# Substitutions in a minibinder against 8-oxo-dGTP diphosphatase

The target is bacterial 8-oxo-dGTP diphosphatase.

Target sequence: MTVRIMKPHLQIALALIWREGEVLIAKRASSADHLPDVWEFPGGKIEANETPASAAIREAREETGLKVEVVGARQIIEWNYEARRVTLHPFDCRIVGGKLEAREVAECEFSAPQSLKADNFPIANRGLISDLQKGLFCPIRCQEKGEGN

Starting binder: GPVTPDDLMNAIWWFASSGKEHDMKAFASLLRRSELSYDEKEELLRYAREYILKYLPLSPKKRDFFERHHAEIVAEVQRQKAAAQ

Computed backbone of the complex, before any changes:
């Protein structure tokens, strides 16, 4: 019996980690994977039994050492590459602990949205870069409560 | 829900692209729990390998990792098939 197989469809969470109006970006390490040095937001695979938001928090810790909490979800991004489809789940995050370290990436740095160069990011992310540069990065709807902390 | 061939393709793509034992074990577990026959498992494993090697650029280290563990999983399916006869 022939197994019916479709191309992979990958679910990926992104953590947009904010500090003083700047967002954390990570440079992919040079590798024999042929991929050029590319900037990305922290993130990765959404695991079984994990929500997209939980994946963003976990990936932020694993890749950057930072403990974050999600303050807002952005519009998902779907992109259809030749050999795979990807669905990106971007979350605006604030830092609640940890110490910034470049883990599993070559570099991490905070950058103002206006300094981001879309051409340095994967094509699927470039609409998000444009949104950040237009000031669509504010996580106002998930603002902390005023009192009761 | 039941494990689908699409679930298996997604999992083996992660196993190959990450080069991590965590993702390899996740794929192997899904394959064991699937309702595919042993012949269907062999067909899927053959197709997925060809697809991945054609479309997913892999460093020599990740390619070695993928090929070794893929072969081990194929061998295990073949042993289970023989034991079930």
């Amino acid at each position: 019996m022939t197994v019916r197989i479709m191309k992979p469809h990958l679910q990926i969470a992104l953590a947009l980690i904010w500090r003083e109006g700047e967002v954390l970006i990570a440079k992919r390490a040079s590798s024999a994977d042929h991929l050029p040095d590319v900037w990305e937001f922290p993130g990765g695979k959404i695991e079984a039994n994990e929500t997209p938001a939980s994946a963003a928090i976990r990936e932020a810790r694993e890749e950057t050492g930072l403990k974050v909490e999600v303050v807002g979800a952005r519009q998902i991004i779907e992109w259809n590459y030749e050999a795979r489809r990807v669905t990106l789940h971007p979350f605006d995050c604030r830092i609640v602990g940890g110490k910034l370290e470049a883990r599993e990436v070559a570099e991490c740095e905070f950058s103002a949205p206006q300094s981001l160069k879309a051409d340095n990011f994967p094509i699927a992310n470039r609409g998000l870069i444009s949104d950040l540069q237009k000031g669509l990065f504010c996580p106002i709807r998930c603002q902390e409560k005023g009192e009761g902390n | 829900g039941p494990v689908t061939p699409d679930d298996l393709m997604n999992a083996i793509w992660w196993f190959a692209s990450s080069g991590k034992e965590h993702d390899m074990k996740a794929f192997a577990s899904l394959l064991r729990r699937s309702e595919l026959s042993y012949d269907e498992k062999e067909e899927l494993l053959r197709y997925a390998r060809e697809y991945i090697l054609k479309y997913l650029p892999l460093s020599p280290k990740k390619r070695d990792f993928f090929e070794r563990h893929h072969a081990e999983i194929v061998a295990e399916v073949q042993r289970q098939k023989a034991a079930a006869q």

All structures and binding outcomes here are computational estimates, and none has been measured.

## 1. W14D

Trp14, in the binder's first helix, rests against the target's Leu10, Ile12 and Lys45. Is W14D predicted to outperform the starting design, our first baseline?

No, it is predicted to bind far worse, and the baseline stays. The variant cannot be placed reliably on the target. Aspartate probably leaves the two hydrophobic side chains uncovered, a loss that any attraction to the lysine does not repay.

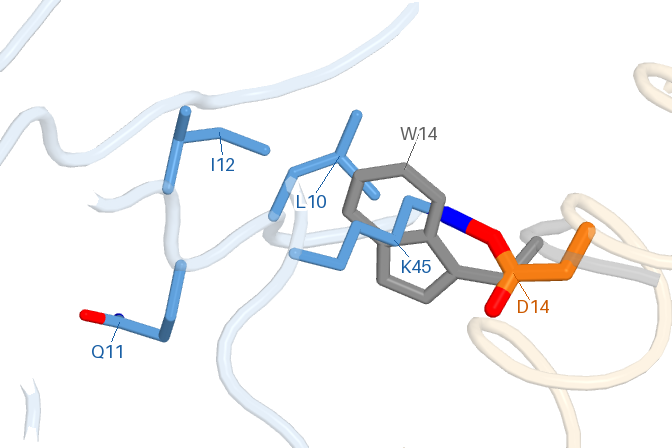
W14D, with the old side chain in gray, the new one in orange, and target Leu10, Gln11, Ile12 and Lys45 in blue. Here and below, any dashes link polar atoms that lie close in one sampled model; some don't hold up in repeat predictions, and the text doesn't count them.

## 2. W14I

This substitution puts hydrophobic isoleucine where the same tryptophan meets target Leu10, Ile12 and Lys45. How should the variant rank against the baseline?

Far below it in predicted binding, so Trp14 stays. Again no dependable binding arrangement emerges. Hydrophobicity alone seems insufficient, perhaps because a short, branched side chain cannot span the surface that a broad indole ring covers.

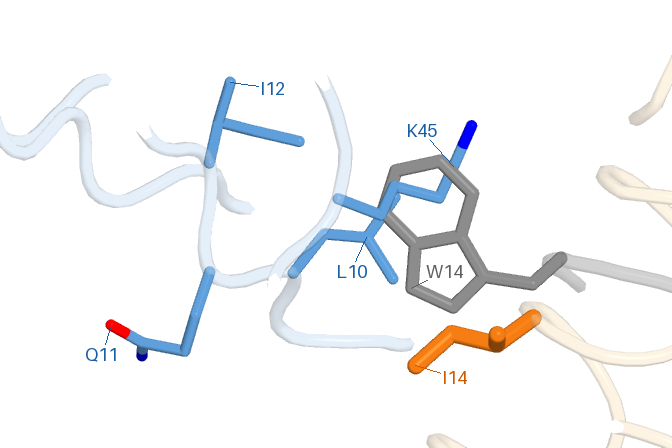
W14I beside target Leu10, Gln11, Ile12 and Lys45.

## 3. D6T

Binder Asp6, also in the first helix, only grazes target Met6. Is D6T an improvement over the baseline?

Yes, predicted binding improves, and this variant becomes the baseline. Thr6 now sits against target Met6. Threonine has a methyl group and no charge, which probably makes it a better neighbor for a nonpolar methionine.

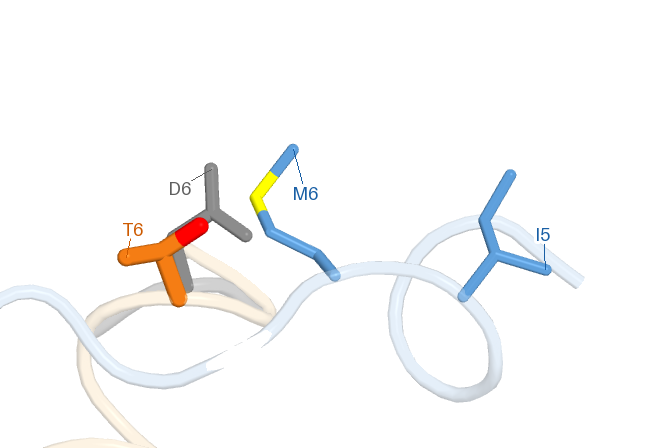
D6T with target Ile5 and Met6.

## 4. W14Y and E43Q

Binder Trp14 covers target Leu10, Ile12 and Lys45, while Glu43, in the binder's third helix, forms a salt bridge with target Arg4. Should W14Y and E43Q go into an affinity-maturation round?

No, together they are expected to undermine binding severely, and neither is kept. The modelled complex is too uncertain to show new contacts. Tyrosine offers a smaller ring and glutamine gives up the charge pairing, so either or both could be responsible.

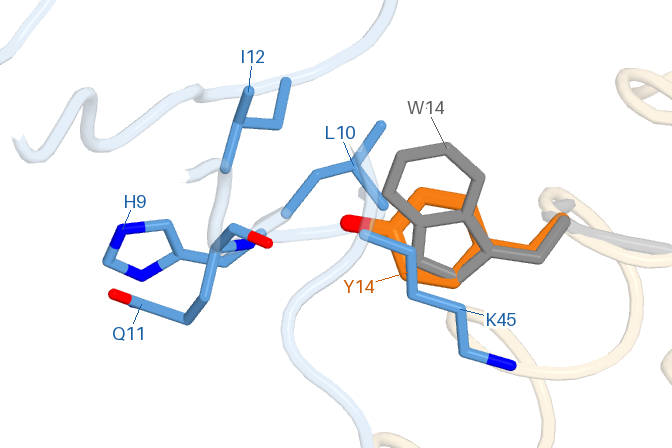
W14Y, overlaid on the baseline pose, with target His9, Leu10, Gln11, Ile12 and Lys45.

## 5. P5M

Pro5, near the start of the binder's first helix, lies against target Val3. What is the predicted effect of P5M on binding?

Negative, and strongly so, which leaves the baseline unchanged. No convincing bound structure is found. Proline restricts the backbone and often suits a helix's first turn, so a long, flexible methionine may unsettle this end of the binder.

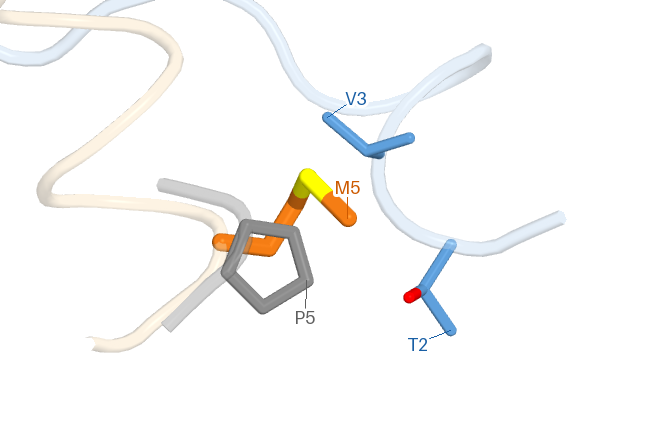
P5M, superimposed on the baseline pose, near target Thr2 and Val3.

## 6. K20S, E43W and P57R

Binder Lys20, in a loop, forms a salt bridge with target Glu104, as binder Glu43 does with target Arg4. Pro57, in another binder loop, brushes target Asp33 and His34. Is it correct to say that K20S, E43W and P57R together outperform the baseline?

Incorrect: the variant is predicted to underperform and is set aside. The binder settles in a different pose. Its Ser20 has no lasting partner, its Trp43 meets target Ala73 and Ile140, and its Arg57 pairs with target Glu78 while lying near the like-charged target Arg85. These contacts apparently do not make up for the original arrangement, though no single substitution can be blamed.

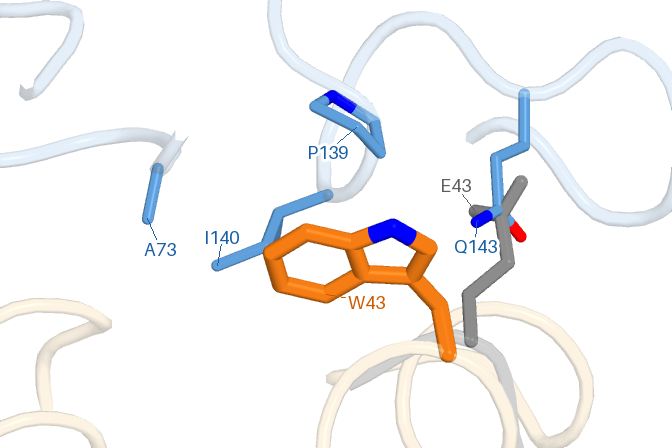
E43W, with the old binder laid onto the new pose, among target Ala73, Pro139, Ile140 and Gln143.

## 7. P5F

Phenylalanine replaces binder Pro5, the neighbor of target Val3. Where should P5F rank against the baseline?

Far below it in computed binding, so Pro5 remains. As with methionine, the binder finds no reliable placement. Two larger hydrophobic residues fare alike, suggesting that proline's compact shape or backbone constraint matters more than extra nonpolar surface.

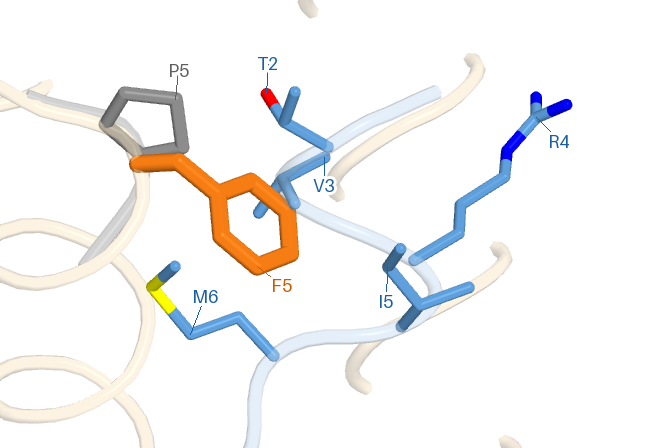
P5F, overlaid on the baseline pose, with target residues Thr2 through Met6.

## 8. T6E, W14N and K20N

Binder Thr6 contacts target Met6, binder Trp14 covers target Leu10, Ile12 and Lys45, and binder Lys20 pairs with target Glu104. Is the combination of T6E, W14N and K20N an improvement?

No, it is a large predicted step backward and is dropped. There is no trustworthy complex to inspect. Given the other Trp14 variants, losing the indole could be explanation enough, but the added charge at binder position 6 and the lost salt bridge may contribute.

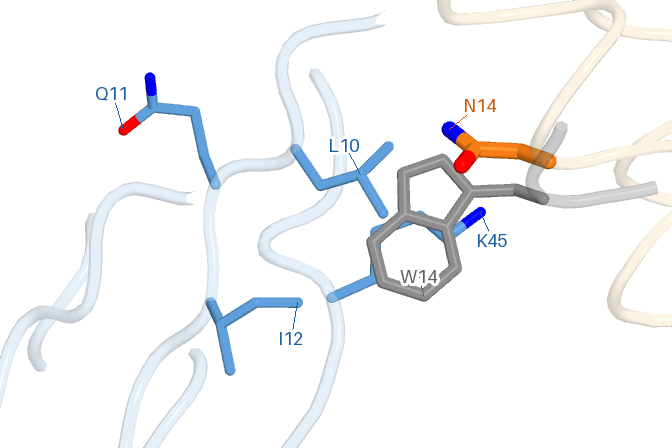
W14N facing target Leu10, Gln11, Ile12 and Lys45.

## 9. M9W

Met9, in the binder's first helix, makes only light contact with target Met6 and Pro8. Does M9W belong in an affinity-maturation round?

No, it is predicted to weaken binding greatly, and Met9 stays. The variant's position on the target is unresolved. Light contact need not mean spare room, and a rigid indole may not fit where methionine can bend.

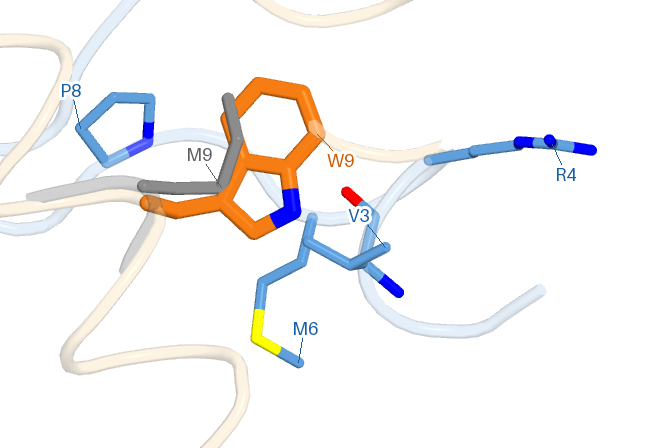
M9W, laid onto the baseline pose, with target Val3, Arg4, Met6 and Pro8.

## 10. W13Y

Trp13, one turn further along that binder helix, nestles against target Pro8, Leu10, Ala83 and Arg84. How is W13Y expected to affect binding?

Negatively, by a wide margin, so the baseline holds. No well-defined complex is predicted. Tryptophan bridges two separate stretches of the target chain, and tyrosine, although aromatic, may be too small or too polar at its tip to do the same.

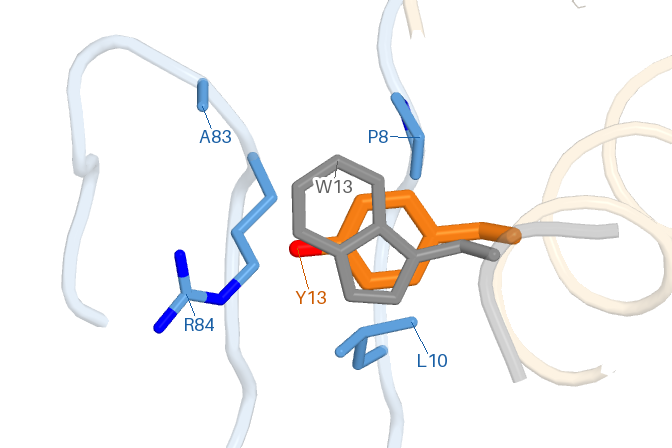
W13Y among target Pro8, Leu10, Ala83 and Arg84.

## 11. D23A

Asp23, in the binder's second helix, forms a salt bridge with target Lys45 but also lies near the negative charge of target Glu47. Is it correct to expect D23A to outperform the baseline?

Incorrect: its predicted binding is far worse, and Asp23 is retained. The variant has no dependable pose. Alanine removes both the attraction and the repulsion, and the outcome suggests that the salt bridge is worth more than the nearby like charge costs.

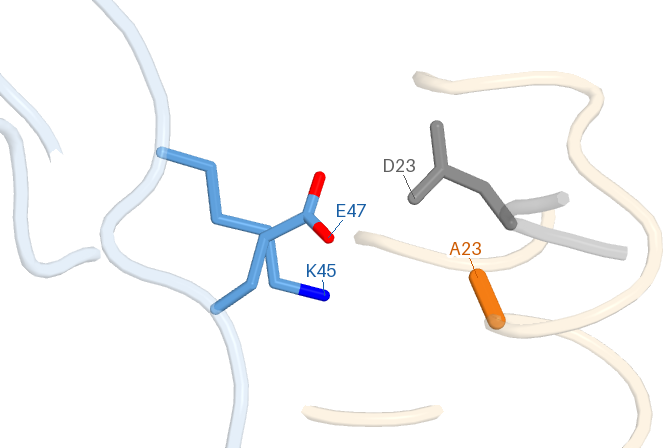
D23A with target Lys45 and Glu47.

## 12. Y47D, Y51F and L58R

In the binder's third helix, Tyr47 lies against target Val3 and Arg4 and hydrogen-bonds to the latter's backbone. Binder Tyr51 contacts target Lys7, Pro8 and Ala83, with a hydrogen bond to that alanine's backbone. Binder loop residue Leu58 skims target Asp33. How should a variant with Y47D, Y51F and L58R rank?

Above the baseline in predicted binding, and all three substitutions carry forward. Binder Asp47 now meets target Ile5. Binder Phe51 loses the hydrogen bond but keeps its neighbors and adds target Ile5, while binder Arg58 still only skims target Asp33.

Elsewhere, binder Asn10 gains contact with target Pro8, and binder Glu43 touches target Val3 and hydrogen-bonds to its backbone. Binder Thr6 loosens from target Met6. A better overall fit along the target's N-terminal segment may explain the gain, but the three contributions cannot be separated.

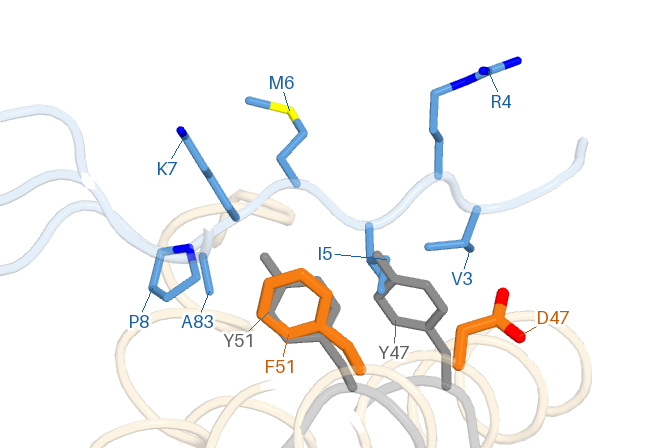
Y51F and Y47D with target residues Val3 through Pro8 and Ala83.

## 13. L36V

Leu36, in a binder loop, is just within reach of target Val3. Is L36V an improvement over the new baseline?

No, predicted binding takes a large step backward, so Leu36 stays. Binder Val36 has no persistent target contact. Binder Glu43 no longer rests against target Val3, although binder Trp13 gains contact with target Ala83. These small shifts do not explain so large a drop.

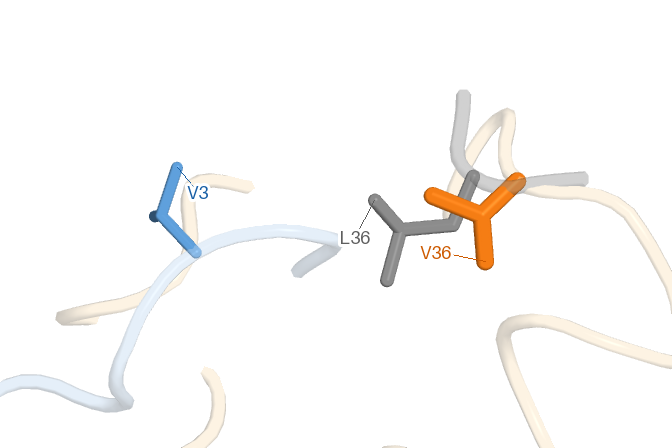
L36V near target Val3.

## 14. H22L, Y55S and K62R

His22, in the binder's second helix, hydrogen-bonds to target Glu47. Tyr55, in its third, leans on target Glu82 and Ala83, and Lys62, in its fourth, forms a salt bridge with target Asp33. Should H22L, Y55S and K62R enter affinity maturation?

No, the set is expected to damage binding badly and is discarded. No credible bound arrangement emerges. Leucine cannot make histidine's hydrogen bond, serine lacks tyrosine's ring, and arginine keeps the charge but alters its geometry. Any of these could contribute.

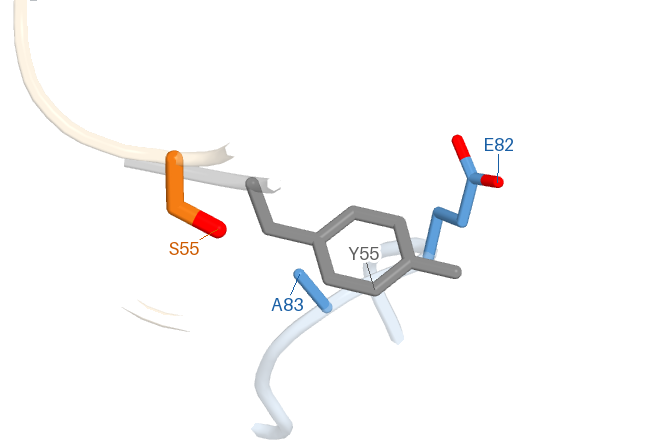
Y55S, superimposed on the baseline pose, beside target Glu82 and Ala83.

## 15. F51W

Binder Phe51 sits among target Ile5, Lys7, Pro8 and Ala83. What is the computed effect of F51W on binding?

Neutral, so the baseline keeps Phe51. Tryptophan holds the same neighbors and adds a hydrogen bond to the backbone of target Ala83. Binder Trp13 also gains contact with that alanine, and binder Asn10 trades target Pro8 for Leu10. The site seems to accept different aromatic rings, with no evident net reward for the hydrogen bond.

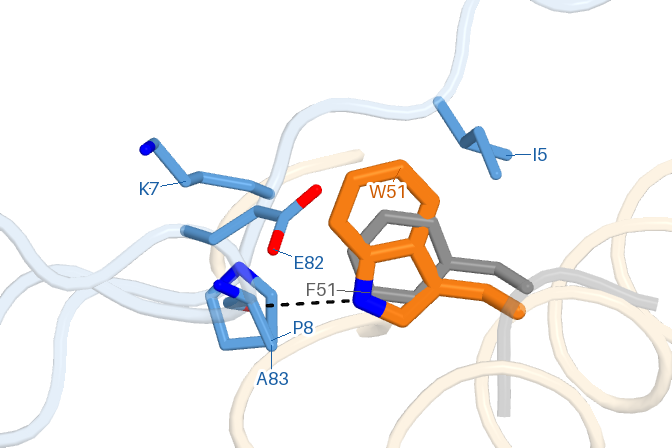
F51W with target Ile5, Lys7, Pro8, Glu82 and Ala83.

## 16. T6Q and D47Q

Binder Thr6 now only grazes target Met6, and binder Asp47 rests against target Ile5. Is it correct to say that T6Q with D47Q outperforms the baseline?

Correct: it is predicted to bind better and becomes the baseline. Binder Gln6 lies against target Met6 and hydrogen-bonds to the backbone of target Lys7. Binder Gln47 keeps the contact with target Ile5 and hydrogen-bonds to the target backbone at Val3 and Ile5. Binder Pro5 gains contact with target Met6, while binder Glu43 loses its hydrogen bond to target Val3.

Glutamine's reach and its ability to both donate and accept hydrogen bonds probably suit this loop's backbone, though neither substitution is tested alone.

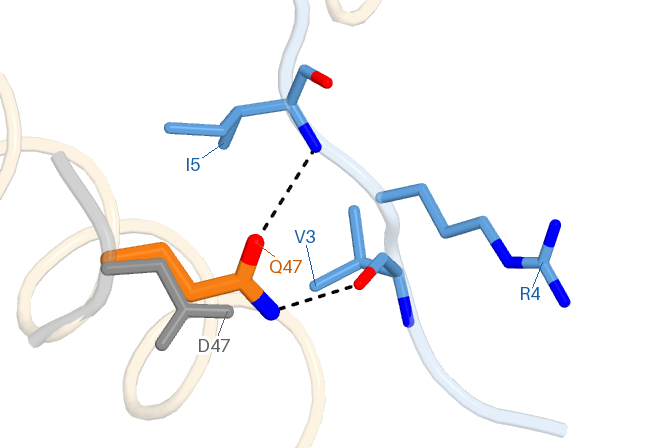
D47Q alongside target Val3, Arg4 and Ile5.

## The final design

Variant 16 is the best overall: GPVTPQDLMNAIWWFASSGKEHDMKAFASLLRRSELSYDEKEELLRQAREFILKYLPRSPKKRDFFERHHAEIVAEVQRQKAAAQ

It differs from the start by D6Q, Y47Q, Y51F and L58R. It is predicted to bind far better than the starting design, and its interface is modelled with confidence.

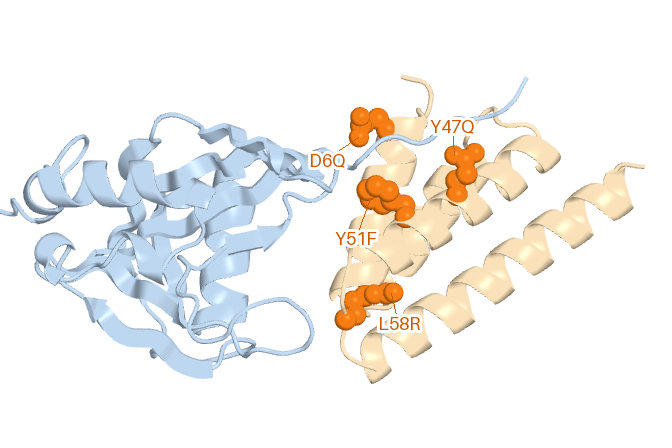
The final complex, with the target in pale blue, the binder in pale orange, and side chains that differ from the start as orange spheres.

## What this target wants from a binder

The predictions favor an aromatic center. Binder Trp13 spans target Pro8, Leu10, Ala83 and Arg84, and binder Trp14 covers target Leu10, Ile12 and Lys45. Every variant lacking either tryptophan ranks far lower. Binder position 51 is more tolerant, with phenylalanine and tryptophan about level.

Along the target's N-terminal loop, the predictions favor uncharged polar side chains that can reach the backbone, best seen with glutamine at binder positions 6 and 47 together. They also favor keeping binder Asp23 opposite target Lys45. Binder Lys20, His22 and Tyr55 make plausible supporting contacts, but they are changed only in combinations, so their individual worth is uncertain.

The predictions argue against extra bulk at binder Pro5 and Met9, shortening binder Leu36 to valine, removing the charge of binder Asp23, and replacing either central tryptophan with a smaller residue.